# A minibinder against antitermination protein Q

The target was antitermination protein Q from Pandoraea.

Target sequence: MTTKRDLNALCEDWAAWHRTRRIFVPPMPSGVLAGMQPRKVGPEPDAICSSMLSFFNLAVLSLPESPEKEALYLFYIHRVSHIKRVASALGISRDAFYKRVESGRSQAYRAYCRMAESA

Starting binder sequence: SEYRMLIKSIRASVKYLVENKDSELIRDHAPMLIEATNALIRQISALPDADSDDAKEMRDELRSLRRILRELLAQ

Structure prediction before any mutation:
């Protein structure tokens, strides 16, 4: 079973991959953008690692629209830095936001594993 | 093996693209998947056992996946 640290590392690699591809991302909710410095992203993965991360991106895209998918994009792709402010803008607690992120990456990983197994 | 896991990832990506036939997904993913197949073919060809049946099978599958990806882009 993959640990929380392992899934976070995968999603950070996915974020670094995603940043270099210029793929469309839904905009952040209004009011979240004001004055927020985004968190730094890790180094761009090589071409072979990129194929695995490209597949992980397809797994994320396969997920139904949900608050968890939204939180995944806010945290990893938009790289929001002020989590209390983001959570407030969404009408939820900071803890609830983190739980959405954790649930989102678990859902994405399960889809990734399911899609890999069926191939 | 590490190579077989990467090939499985590419195979799954190709299957998803074929099943969904979404032009934006294909545009966004197929070119880099082609680059990845090319890189893997080169790495497998540089291995000490590059002439083994296993290495030949892996390259054959990668070439087949690459052909499909090129066909998807041509549509």
């Amino acid at each position: 079973m993959t640990t929380k640290r392992d899934l976070n590392a995968l999603c950070e690699d996915w974020a670094a991959w995603h940043r270099t591809r210029r793929i469309f991302v839904p905009p952040m909710p209004s009011g979240v953008l004001a004055g927020m410095q985004p968190r730094k992203v890790g180094p761009e993965p090589d071409a072979i690692c990129s194929s695995m991360l490209s597949f992980f991106n397809l797994a994320v895209l396969s997920l139904p629209e949900s608050p968890e998918k939204e939180a995944l994009y806010l945290f990893y792709i938009h790289r929001v830095s002020h989590i209390k402010r983001v959570a407030s803008a969404l009408g939820i607690s900071r803890d609830a936001f983190y739980k959405r992120v954790e649930s989102g990456r678990s859902q994405a990983y399960r889809a990734y594993c399911r899609m890999a197994e069926s191939a | 093996s590490e190579y077989r896991m990467l090939i499985k990832s590419i195979r799954a990506s190709v299957k998803y693209l074929v099943e969904n036939k979404d032009s934006e997904l294909i545009r966004d993913h197929a070119p880099m998947l082609i680059e990845a197949t090319n890189a893997l073919i080169r790495q497998i060809s540089a291995l000490p056992d590059a002439d083994s049946d296993d290495a030949k099978e892996m390259r054959d599958e990668l070439r087949s996946l690459r052909r499909i990806l090129r066909e998807l882009l041509a549509q």

Every structure here was computed rather than measured, and every verdict on binding is a prediction drawn from the modelled interface.

## The two helices, across from the target's S51 and L58

We begin with A36→Y, on the binder's second helix. Predicted affinity after this change was greatly improved. Alanine had only grazed the target's A47 and S51, whereas tyrosine lay against S50 and S51 and formed a hydrogen bond with the target's W17. The ring probably filled empty space while carrying its hydroxyl to a partner. Elsewhere, binder S9 gained contact with target F55, while binder H29 and M32 gave up some packing. This candidate became the template, meaning the best design so far, on which the next change was made.

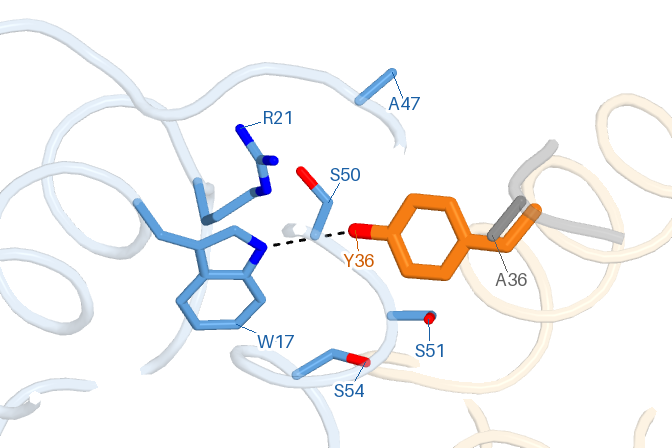
A36→Y, with the old side chain in gray, the new one in orange, and target residues including W17, S50 and S51 in blue. Here and below, any dashes link polar atoms that lie close in one sampled model; the text goes by what most predictions agree on, which may be fewer bonds.

Next came I10→V, on the first helix. The expectation from the model was much weaker binding. Isoleucine had rested against the target's S51, and with valine the binder could not be placed reliably. Valine is just one carbon smaller, so the fit here may have depended on that extra reach.

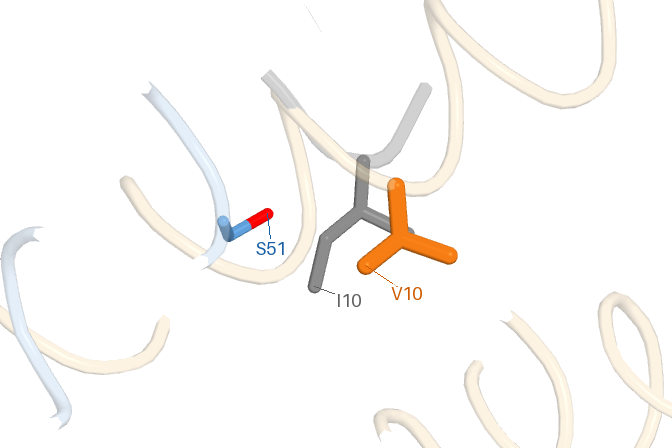
I10→V beside the target's S51.

The R11→V candidate, one residue along, was dropped, as it was predicted to bind far worse. Arginine had touched the target's A119, but valine found no lasting partner. The binder shifted, and its L6, I10 and K15 lost their packing, although its M32 regained target S51. The long, charged side chain may have helped to position the whole helix.

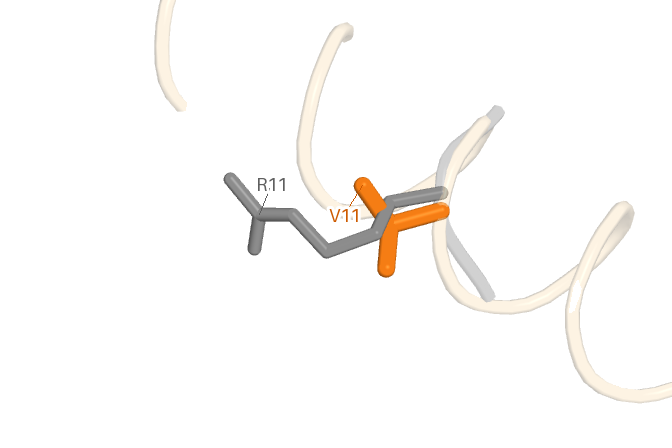
R11→V, with the old binder laid onto the new pose and no target residue near enough to draw.

On the second helix, computed affinity after H29→S fell sharply. Histidine had done two jobs, hydrogen bonding to the target's N57 and leaning on L58. Serine gave no dependable model of the complex. It can form hydrogen bonds too, but was probably too short to do either job from this position.

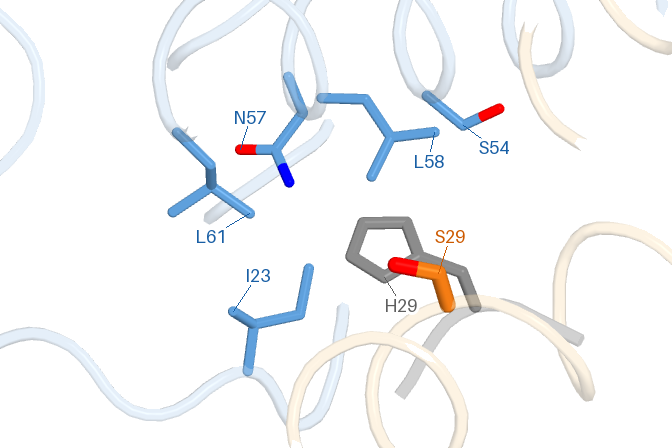
H29→S with target residues including N57, L58 and L61.

For S13→V, on the first helix, the forecast was a severe weakening of binding. Serine had sat just at the edge of the target's F55 and L58. Those hydrophobic neighbors might seem to invite valine, yet the binder's placement became uncertain. Perhaps there was no room for a branched side chain.

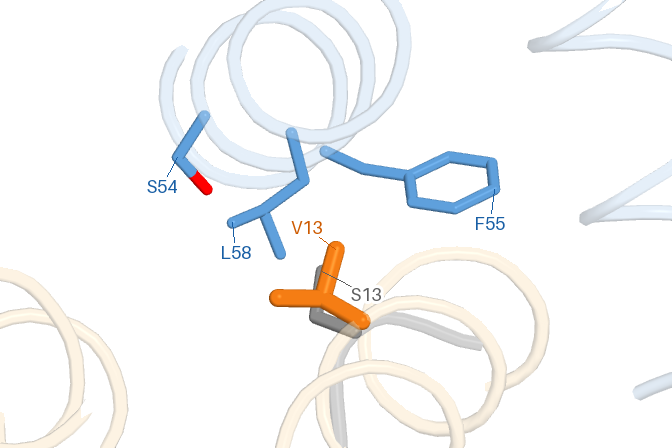
S13→V laid onto the template's pose, near the target's S54, F55 and L58.

The S13→I candidate was set aside, with far poorer binding predicted. Once again, serine's light touch on target F55 and L58 gave way to a complex that could not be modelled with confidence. Both replacements added bulk and removed a hydroxyl, so either small size or polarity could have been what mattered.

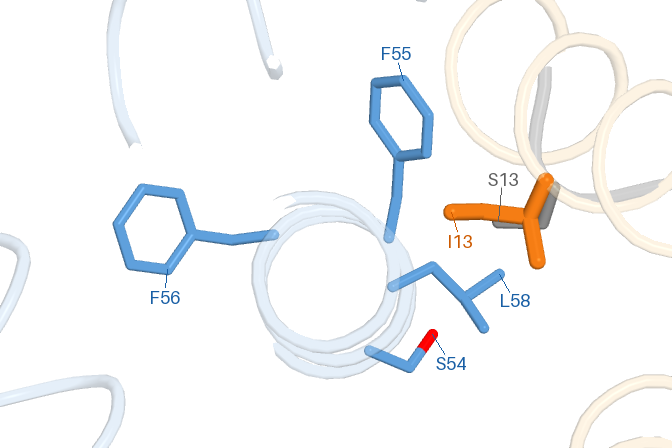
S13→I laid onto the template's pose, near the target's S54, F55, F56 and L58.

Modelled affinity after L33→M was greatly reduced. In the template, this second-helix leucine only skimmed the target's S54, yet methionine left the binder without a convincing position. So faint a contact does not explain the loss, though leucine may have supported the binder's own fold.

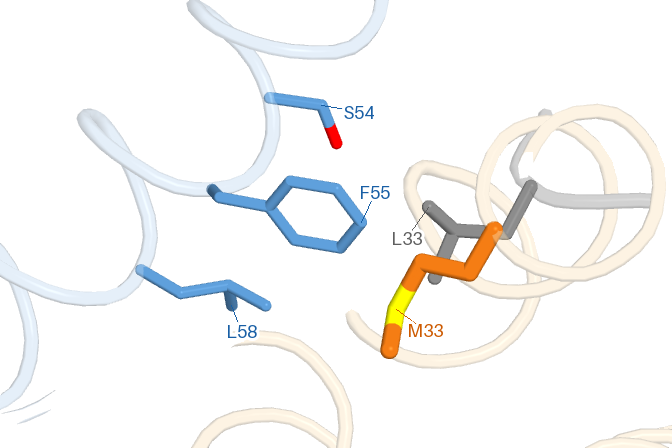
L33→M with the target's S54, F55 and L58.

## The target's C-terminal end and the W17 patch

A12→W, on the first helix, was expected to weaken binding drastically. Alanine had fitted against the target's F55, and tryptophan yielded no trustworthy arrangement. When a methyl group already reaches the opposite surface, there is often little space to spare, and a large double ring probably could not fit.

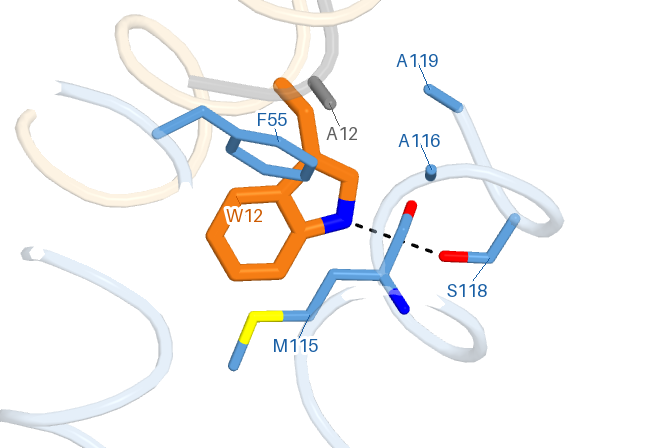
A12→W with target residues including F55, M115 and A116.

The K15→Q candidate was discarded as a much weaker predicted binder. Lysine had stretched from the first helix along the target's S118 and A119, which glutamine hardly reached. Binder K8 also lost target A116, and binder D28 lost target I23. Lysine's length may have mattered, as may its positive charge near the end of the modelled target chain.

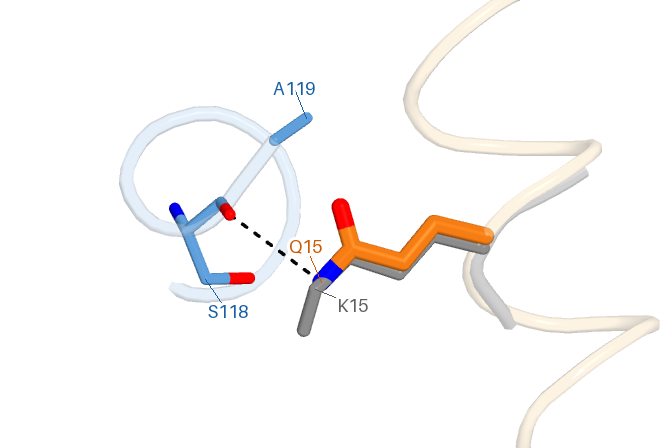
K15→Q beside the target's S118 and A119.

Back on the second helix, predicted affinity after Y36→T dropped steeply. Tyrosine had bonded to the target's W17 and covered S50 and S51, while threonine produced no reliable binding geometry. Threonine also has a hydroxyl, but holds it close to the backbone, presumably too far from W17.

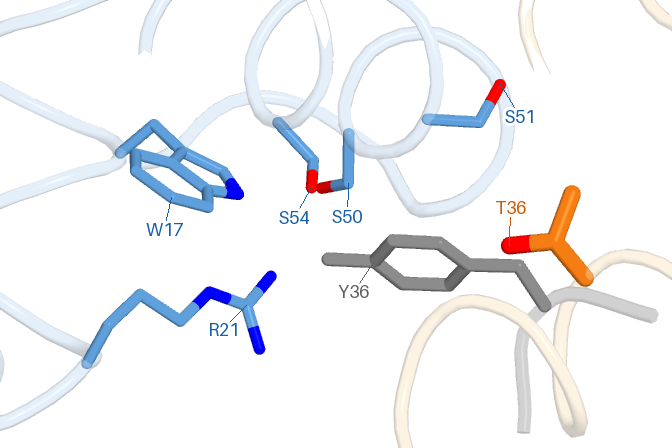
Y36→T with target residues including W17, S50 and S51.

With Y36→I, the model pointed to much weaker binding. Isoleucine kept the packing against the target's S50 and S51, but could not make the hydrogen bond to W17. That suggested that covering the two serines was not enough, and that tyrosine's hydroxyl, its flat ring, or both supplied the advantage.

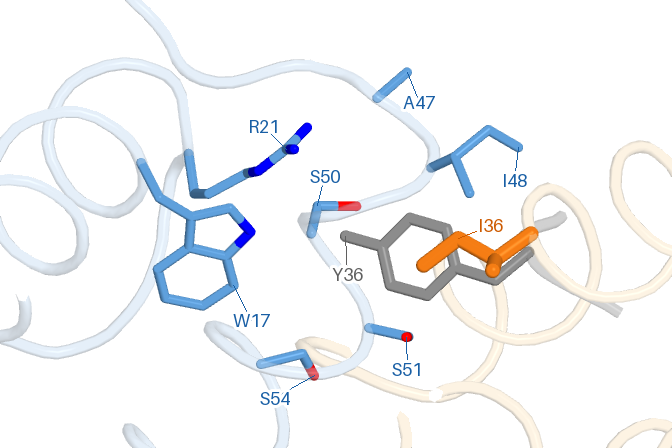
Y36→I with target residues including W17, A47, S50 and S51.

The K15→E candidate was rejected, its computed binding far worse. Where lysine had met the target's S118 and A119, glutamate held on to nothing consistently. The binder moved, and its K8, S9 and D28 lost contacts too. Taken with the glutamine result, this suggested a preference for a long, positive side chain, since both neutralizing and reversing the charge were costly.

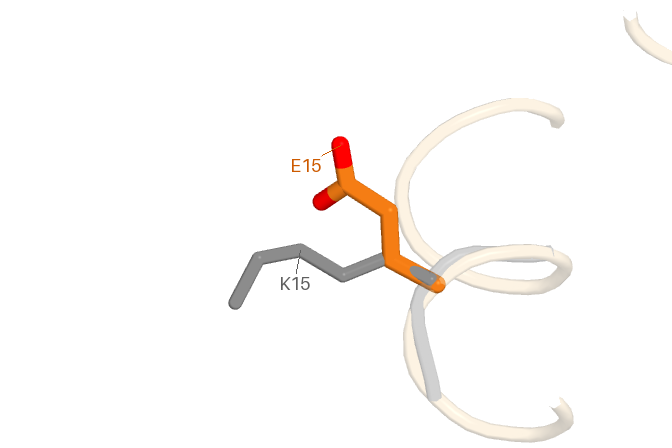
K15→E, with the old binder laid onto the new pose and no target residue near enough to draw.

Affinity after S9→Q, on the first helix, was predicted to be much lower. Serine had touched the target's F55. Glutamine kept that contact, added target M52 and hydrogen bonded to target Y112. Meanwhile, however, binder I10 lost its packing against S51, and binder K15 against S118. The local gains seem to have come at the expense of how the rest of the helix sat.

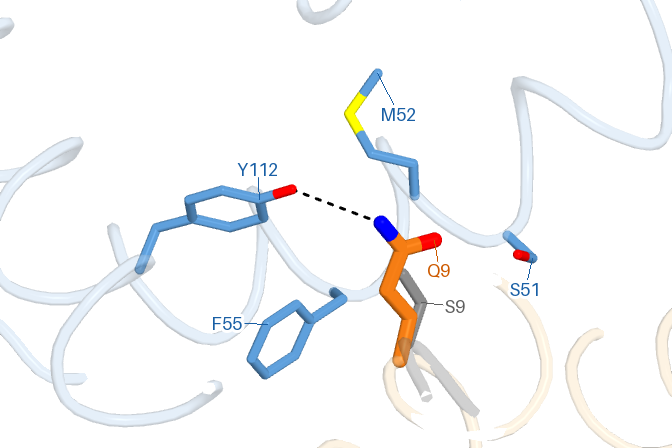
S9→Q with the target's S51, M52, F55 and Y112.

## Around the target's I48 and along the second helix

E2→R, near the start of the first helix, was expected to strengthen binding. Glutamate had scarcely met the target's I48, whereas arginine settled against it. Arginine's long carbon stem can cover a hydrophobic side chain, and its positive charge may have suited a region that includes the target's acidic D46. This candidate became the template, now carrying A36→Y + E2→R.

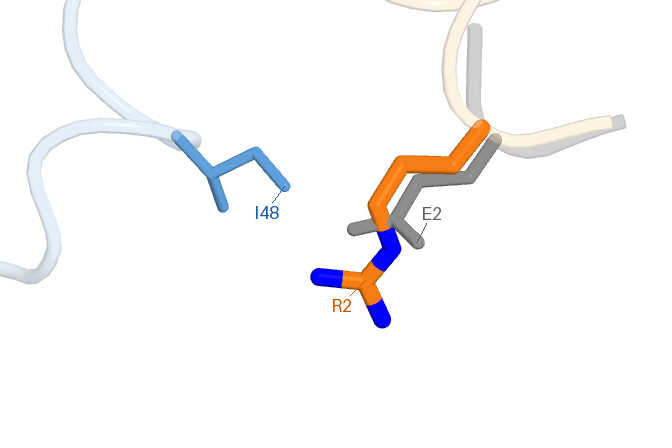
E2→R beside the target's I48.

The Y36→I candidate, made this time on the new template, was dropped for far worse predicted binding. Isoleucine again kept target S50 and S51 and lost the bond to W17. Binder K15 gained a hydrogen bond to the backbone of target S118, and binder M32 reached target S54, but these evidently did not make up for the tyrosine.

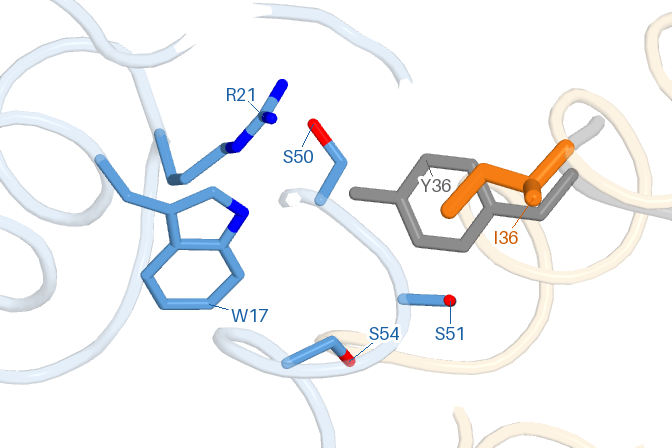
Y36→I with the target's W17, R21, S50, S51 and S54.

Computed affinity after H29→G was sharply reduced. Glycine had no side chain to replace histidine's bond to target N57 or its contact with L58, and the model found no secure placement. Glycine can also loosen a helix, but serine had fared badly too, so the missing histidine contacts were the simpler reading.

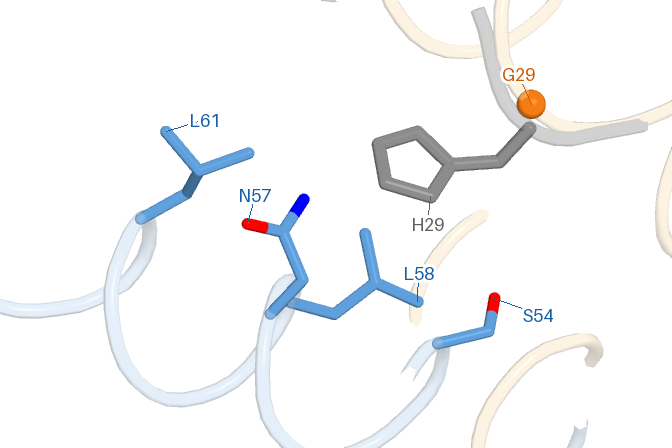
H29→G laid onto the template's pose, near the target's S54, N57, L58 and L61.

When Y36→T was made on this template, the forecast was much weaker binding. As before, tyrosine's contacts with target W17, S50 and S51 gave way to an uncertain complex. Having arginine at binder position 2 apparently did not make the tyrosine dispensable.

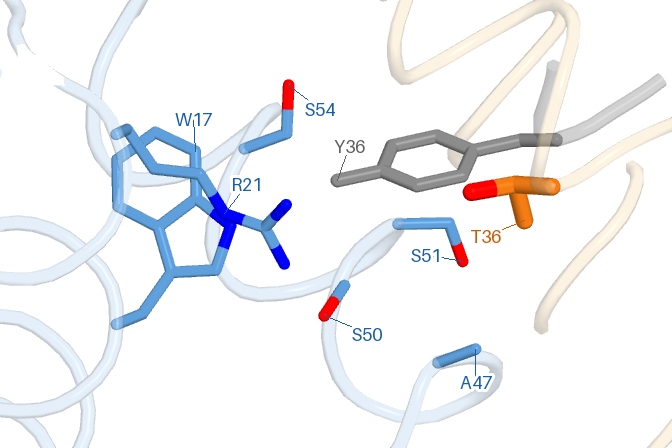
Y36→T with target residues including W17, R21, S50 and S51.

The L6→G candidate was a keeper, predicted to bind better. Leucine had pressed from the first helix onto the target's I48, while glycine only brushed I48 and S51. Binder Y3 now met I48 instead, and binder E35 formed a salt bridge with target R21, though close to the like charge of target E44. Binder K8 lost target A116. Removing bulk may have let the neighboring residues sit more snugly. The template now carried A36→Y + E2→R + L6→G.

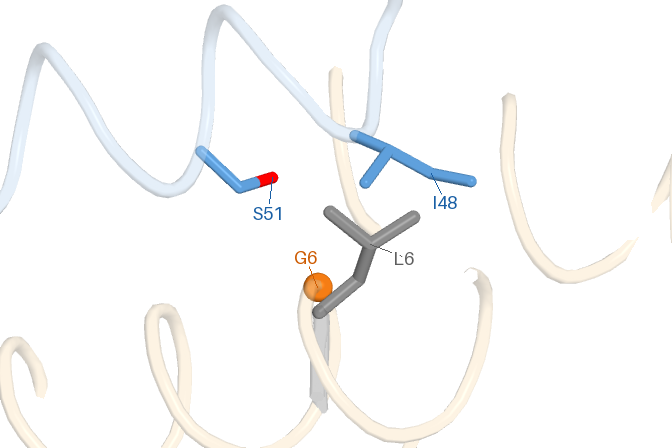
L6→G beside the target's I48 and S51.

Predicted affinity after E35→Q, on the second helix, was essentially unchanged. Glutamine gave up the salt bridge to the target's R21, keeping only a glancing contact, but it also removed a negative charge from beside target E44. The lost attraction and the relieved repulsion may have roughly cancelled. The template kept E35.

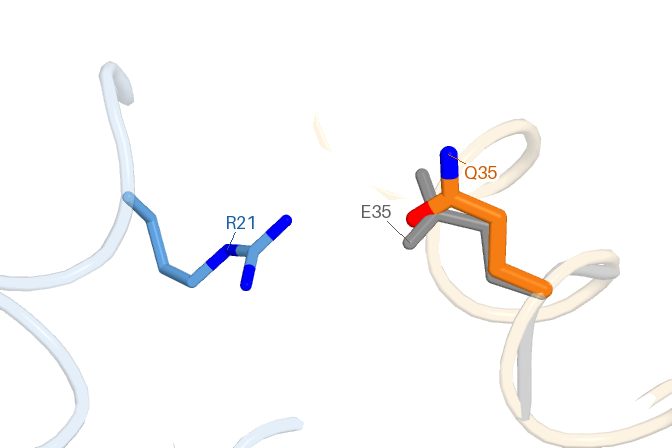
E35→Q beside the target's R21.

## The whole interface

The best design overall carried E2→R + L6→G + A36→Y, and was predicted to bind far better than the start, with a confidently modelled interface.

Final binder sequence: SRYRMGIKSIRASVKYLVENKDSELIRDHAPMLIEYTNALIRQISALPDADSDDAKEMRDELRSLRRILRELLAQ

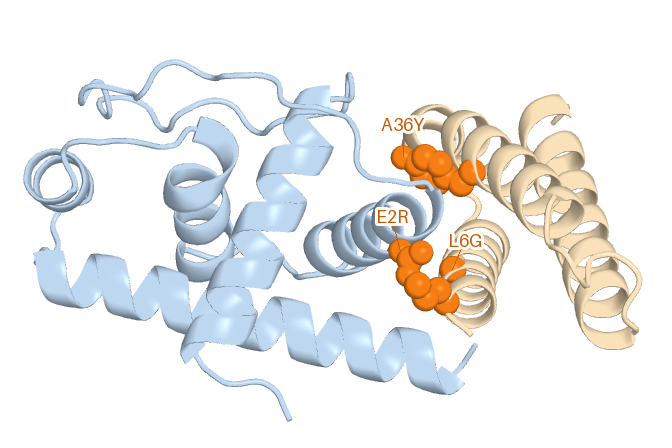
The final complex, with the target in pale blue, the binder in pale orange, and side chains that differ from the start as orange spheres.

So what did this target want from a binder? On the second helix, the predictions favored two rings that could both pack and hydrogen bond: Y36 against the target's W17, S50 and S51, and H29 against its N57 and L58. Around them, binder M32 lay on target W17 and R21, and binder L40 on target A47. Leucine was preferred to methionine at position 33, while position 35 accepted glutamate or glutamine.

On the first helix, they favored long, positive side chains at positions 2, 11 and 15. In the final model, binder R2 covered target I48 and formed a salt bridge with D46, while binder K15 held target S118 and A119. Binder Y3, I10 and Y16 added packing, the last against target L58, S62 and M115. Between these, the predictions favored small residues: G6, S9, A12 and S13.

The changes to avoid, by these predictions, were adding bulk opposite the target's F55, shortening binder residues 10, 29 or 36, and giving up the long, charged side chains at 11 or 15.